A tyrosine on a helix near the N terminus marks this site on the DUF4440 domain-containing protein from a Candidatus Melainabacteria bacterium. The binder was a nanobody. None of its variants was made or assayed, so every structure and outcome here is a prediction.

Target sequence: MDTTTVQYEIQVLEDKLVEAELRPDPNFFQTYLDDNAIMVNEGNAAMMKDKVVAAHQPGAGPKFTRVEMFDMQIIDHGTAAVVVCNGEYEMPGKTHKLKFTRTWVKKPEGWRIVSGTVA

Starting nanobody: QVQLQESGGGLVQAGGSLRLSCAASGRTSDIFVIGWFRQAPGKEREFVATVILKRDRTVYADFVKGRFTLSRDNAKNMVYLQMNSLKPEDTAVYYCGADTLHSVPPSLNDLAYWGQGTQVTVSS

Numbering runs sequentially along each chain, without an antibody scheme. At the start, the binder's framework and CDR2 met target Y8, while its CDR loops covered V12, D15, K16 and E19 farther along the helix. Each mutant was compared with the template, the best design up to that point.

## Mutant 1: I52K

I52K caused a large decrease in predicted affinity. In CDR2, I52 had rested against target Q11, V12 and D15, but the lysine mutant could not be placed reliably. Although D15 offered an opposite charge, a lysine was probably costly to bury beside V12. The starting design remained the template.

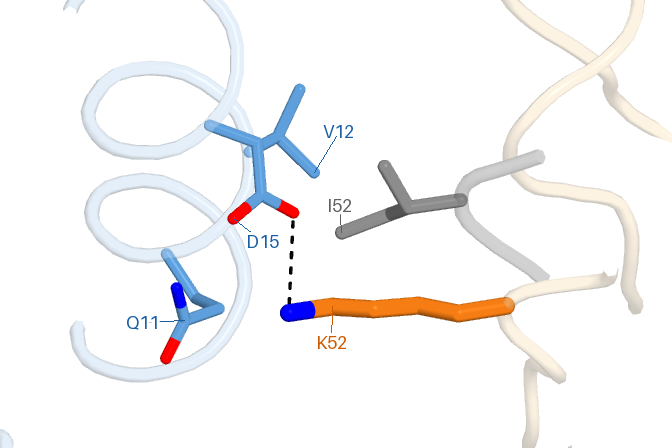
I52K near target Q11, V12 and D15, with the old side chain gray, the new one orange and target residues blue. Only one of the repeated predictions is pictured each time, with dashes for its possible hydrogen bonds; the text follows the consensus of the predictions, so the two can differ.

## Mutant 2: P106K+N109T

With P106K+N109T, predicted affinity increased, and this mutant became the template. In CDR3, P106 had touched target V12 and L13, whereas the lysine lay against E109 in a target loop, a plausible match of charges. Binder position 109 made no consistent contact before or after. Binder K65 gained a backbone hydrogen bond with target D2, and S103 lost one with target Y32. Neither mutation can be credited alone.

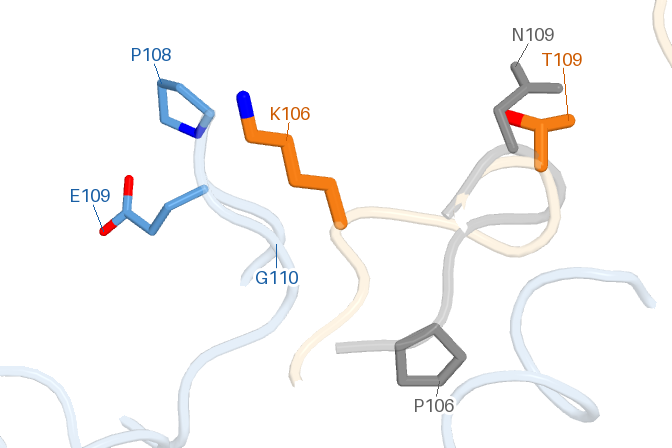
P106K+N109T near target P108, E109 and G110, with the old binder laid onto the new pose.

## Mutant 3: I52K+D99E

Predicted affinity decreased sharply for I52K+D99E, which was discarded. In the template, I52 still met target Q11, V12 and D15, and D99 in CDR3 only grazed target K16. The mutant had no trustworthy pose. Since I52K had already been damaging alone, little could be learned about the longer acid at 99.

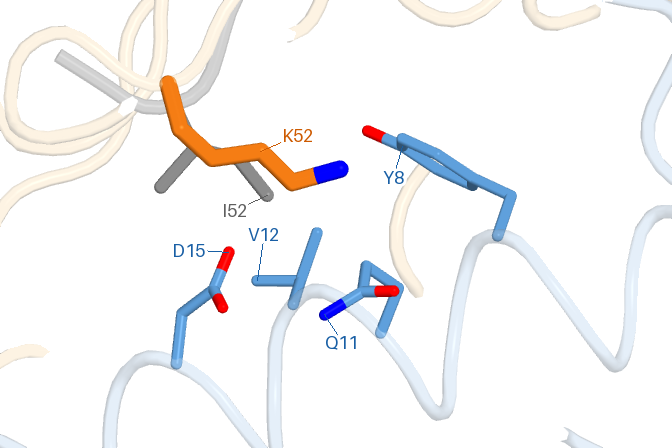
I52K with target Y8, Q11, V12 and D15.

## Mutant 4: F32N+L101F

F32N+L101F brought a large decrease in predicted affinity and was dropped. In CDR1, F32 had lain across target D15 and K16, while the asparagine merely brushed V12 and K16. In CDR3, position 101 went from touching target K16 and E19 to touching D15 and E19. The pose shifted, and binder F47 left target Y8. Replacing a broad ring with a small polar group may have unseated the binder, though the bulkier F101 could have contributed.

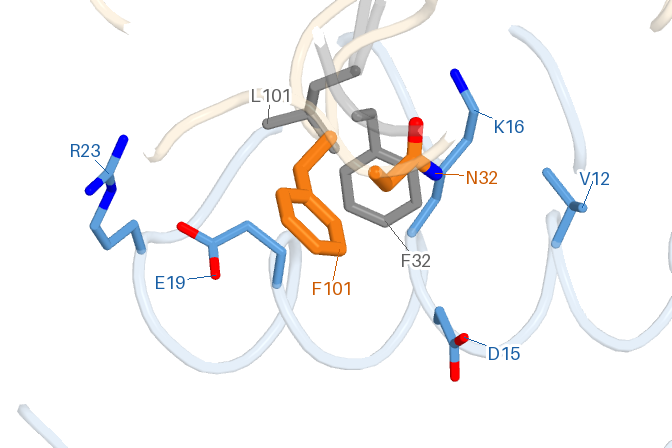
F32N+L101F with target V12, D15, K16, E19 and R23.

## Mutant 5: V59Y+K106L

For V59Y+K106L, predicted affinity decreased steeply, so the template was kept. V59 in CDR2 had touched target T3 and Y8; the tyrosine instead reached M1 and hydrogen-bonded to Q11, which binder R57 no longer touched. L106 stayed against target E109 but offered no complementary charge, and binder D62 came close to the similarly charged target D2. Either mutation could have outweighed the new hydrogen bond.

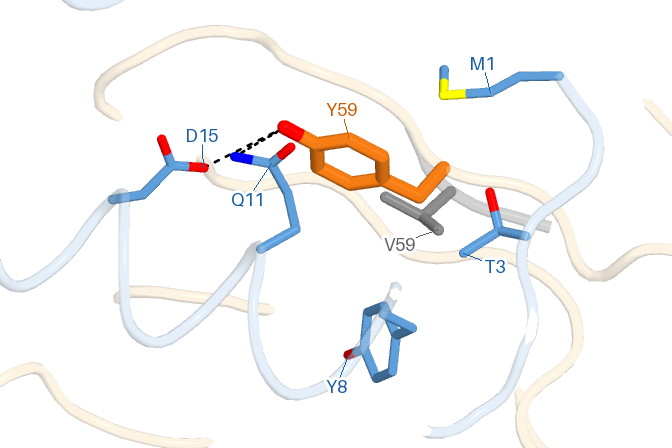
V59Y with target M1, T3, Y8, Q11 and D15.

## Mutant 6: L108F

L108F left predicted affinity essentially unchanged and was not adopted. Like the leucine, this CDR3 phenylalanine touched target Y8 and E9 and made a backbone hydrogen bond with E9. It also reached target T5, while binder K65 lost its bond with target D2. The ring apparently fitted without a net benefit.

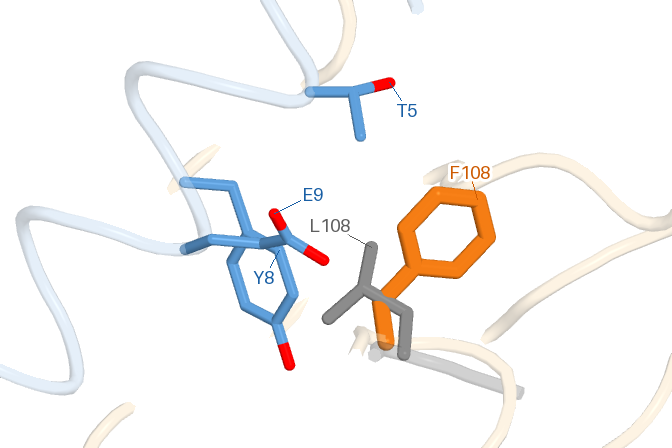
L108F with target T5, Y8 and E9.

## Mutant 7: V104M

Predicted affinity held about level with V104M, and the template stayed as it was. The methionine kept the valine's contacts with target T31 and Y32 and extended from CDR3 to target N27. The extra reach may only have offset the cost of ordering a flexible side chain.

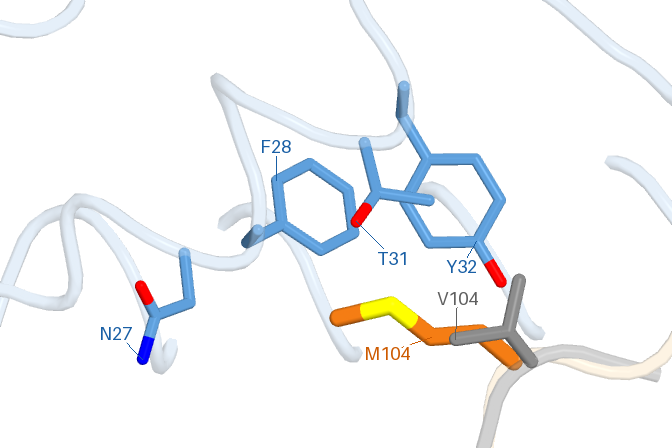
V104M with target N27, F28, T31 and Y32.

## Mutant 8: F32L+T50A

F32L+T50A decreased predicted affinity greatly and was set aside. F32 had covered target D15 and K16, and T50 in CDR2 had supported target Y8. No dependable pose emerged for the mutant. Both mutations shrank side chains that faced the helix, so lost packing was a reasonable explanation, though their shares could not be separated.

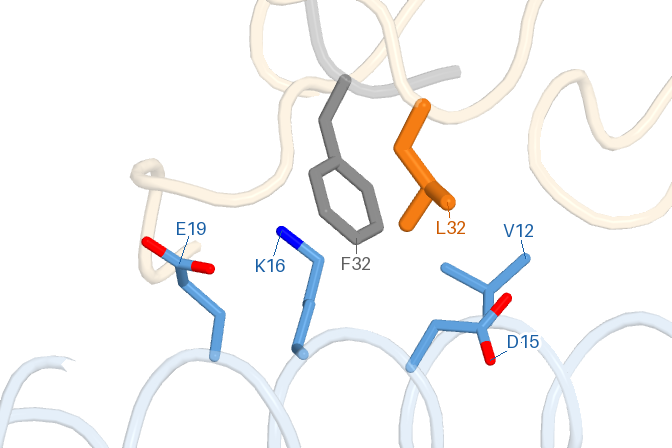
F32L with target V12, D15, K16 and E19.

## Mutant 9: R55I+S103F

Predicted affinity decreased with R55I+S103F, which was not retained. In CDR2, R55 had touched target D15 and V18 and formed a salt bridge with E19, whereas the isoleucine only skimmed D15. F103 in CDR3 kept the serine's backbone hydrogen bond with target K16, but its ring found no partner. Binder L101 gained contact with target R23, and I52 left target Q11. This mutant alone could not show which mutation was responsible.

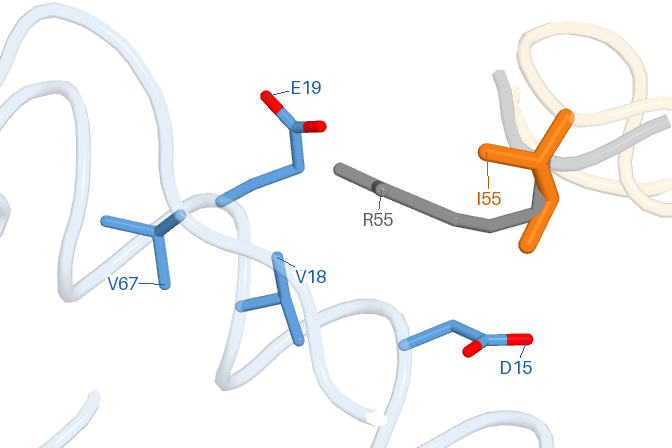
R55I with target D15, V18, E19 and V67.

## Mutant 10: F32D+V104S

A large decrease in predicted affinity followed F32D+V104S, and the template stood. F32 had met target D15 and K16, and V104 had met target T31 and Y32; the mutant's position was too uncertain to assign contacts. Both mutations removed hydrophobic surface, and the aspartate may also have been repelled by target D15.

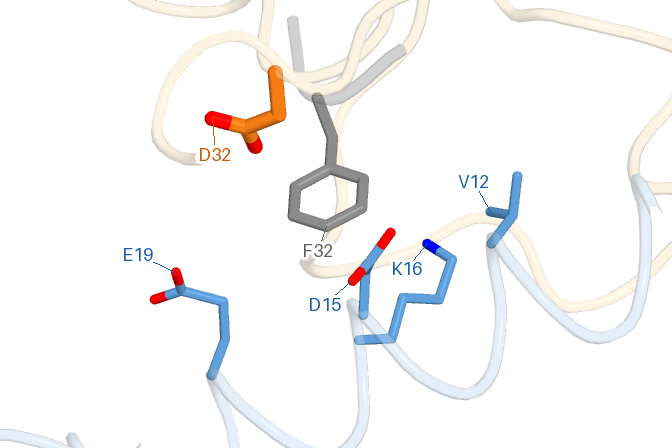
F32D with target V12, D15, K16 and E19.

## Mutant 11: R55H+D99P

R55H+D99P decreased predicted affinity by a wide margin and was abandoned. R55 had paired with target E19, and D99 had lightly touched target K16, but the mutant gave no credible pose. A mostly neutral histidine would be unlikely to keep the salt bridge, and proline could have distorted the base of CDR3. The cause remained unresolved.

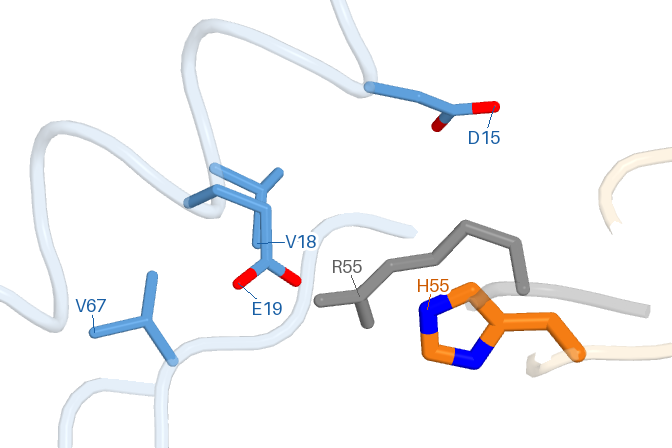
R55H with target D15, V18, E19 and V67, with the mutant laid onto the template's pose.

## Mutant 12: F32M

With F32M, predicted affinity decreased strongly, and the phenylalanine was kept. Methionine touched the same target residues, D15 and K16, but the interface rearranged around it: binder F47 left target Y8, I52 moved from D15 toward Y8, and K54 moved from E19 to D15. This single mutation suggested that hydrophobicity was not enough at 32, and that the flat, rigid ring helped seat the binder.

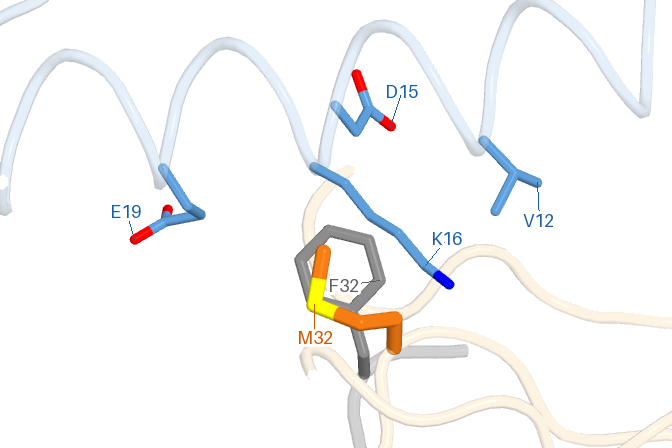
F32M with target V12, D15, K16 and E19.

## Mutant 13: R55I

R55I increased predicted affinity and became the new template. The isoleucine gave up the salt bridge with target E19 and the contact with V18 but settled against D15, which binder R57 now also lay against. Binder I52 left target Q11, and V59 left Y8. The contacts did not clearly explain the gain, though the salt bridge may have been worth little once desolvation was paid for. By comparison, S103F now looked like the liability in mutant 9.

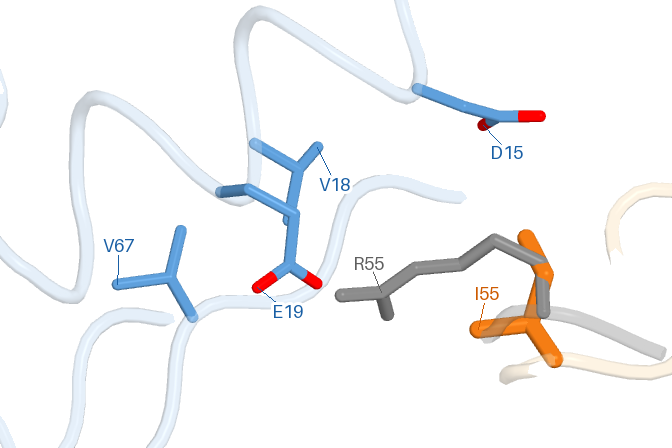
R55I with target D15, V18, E19 and V67.

## Mutant 14: L108F

On this template, L108F decreased predicted affinity and was not taken forward. L108 had touched target Y8, E9, V12 and L13, with backbone hydrogen bonds to Y8 and E9. The phenylalanine lost L13 and the bond to Y8, and binder S107 lost its hydrogen bond to target E9. Binder V59 regained target Y8 and D99 formed a salt bridge with target K16, apparently without compensating. The leucine seemed better seated here than in the template for mutant 6, leaving more to lose.

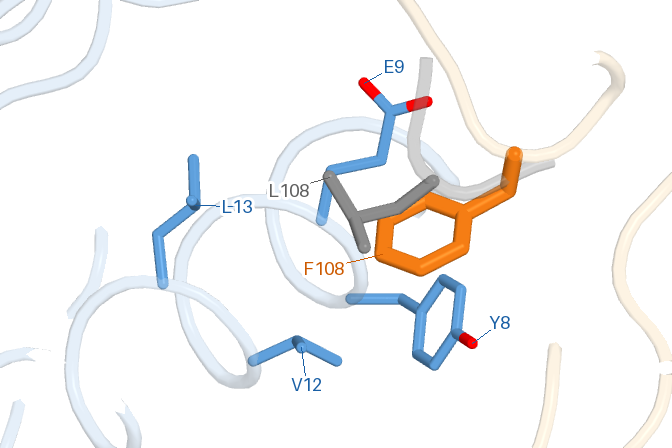
L108F with target Y8, E9, V12 and L13.

## Mutant 15: V33A+L108F

Predicted affinity increased with V33A+L108F, and both mutations were kept. V33 in CDR1 had touched target V12; the alanine made no lasting contact, and binder F32 now reached V12. F108 lay against target T5 and Y8 and kept its backbone hydrogen bond with E9. As in mutant 14, binder D99 paired with target K16 and S107 lost its bond. V33A was the only difference between those two mutants, so it accounted for the turnaround, perhaps by making room for the rings at 32 and 108. It was never tried with L108.

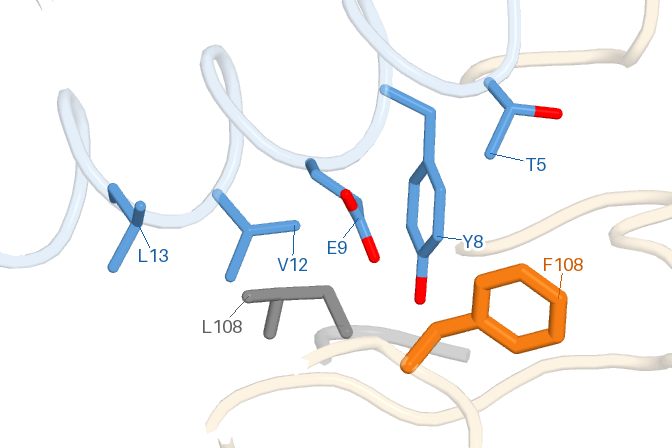
L108F with target T5, Y8, E9, V12 and L13.

## What the target wants

The best design carried V33A+R55I+P106K+L108F+N109T. Its interface was modelled with confidence, and its predicted affinity showed a large increase over the start.

Final nanobody: QVQLQESGGGLVQAGGSLRLSCAASGRTSDIFAIGWFRQAPGKEREFVATVILKIDRTVYADFVKGRFTLSRDNAKNMVYLQMNSLKPEDTAVYYCGADTLHSVPKSFTDLAYWGQGTQVTVSS

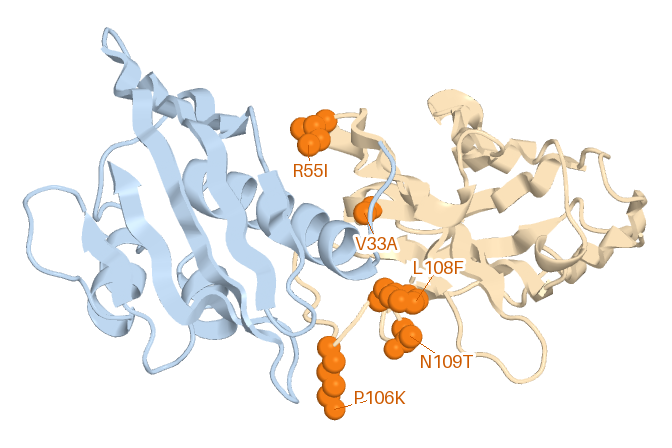
The whole final complex, with the target pale blue, the binder pale orange and the side chains that differ from the start as orange spheres.

The predictions favored close, largely hydrophobic packing along the target's N-terminal helix, despite its many charges. Binder F37, F47, T50 and F108 surrounded target Y8, and I52 covered V12. Phenylalanine was preferred at binder position 32, across target V12, D15 and K16. Isoleucine outperformed arginine at 55, and phenylalanine at 108 was part of a gain only alongside a small side chain at 33.

Complementary charges accompanied this packing: binder K54, R57 and D99 paired with target E19, D15 and K16, respectively, and binder K106 lay beside target E109. Backbone hydrogen bonds from binder Y60 and D62 held the target's N terminus, while binder position 104 accepted valine or methionine against target T31 and Y32.

The predictions argued against lysine at 52, giving up the ring at 32, and a bulky aromatic at 103. They also cautioned against choosing a side chain simply because it adds a contact or salt bridge, since its value depended on how its neighbors fitted.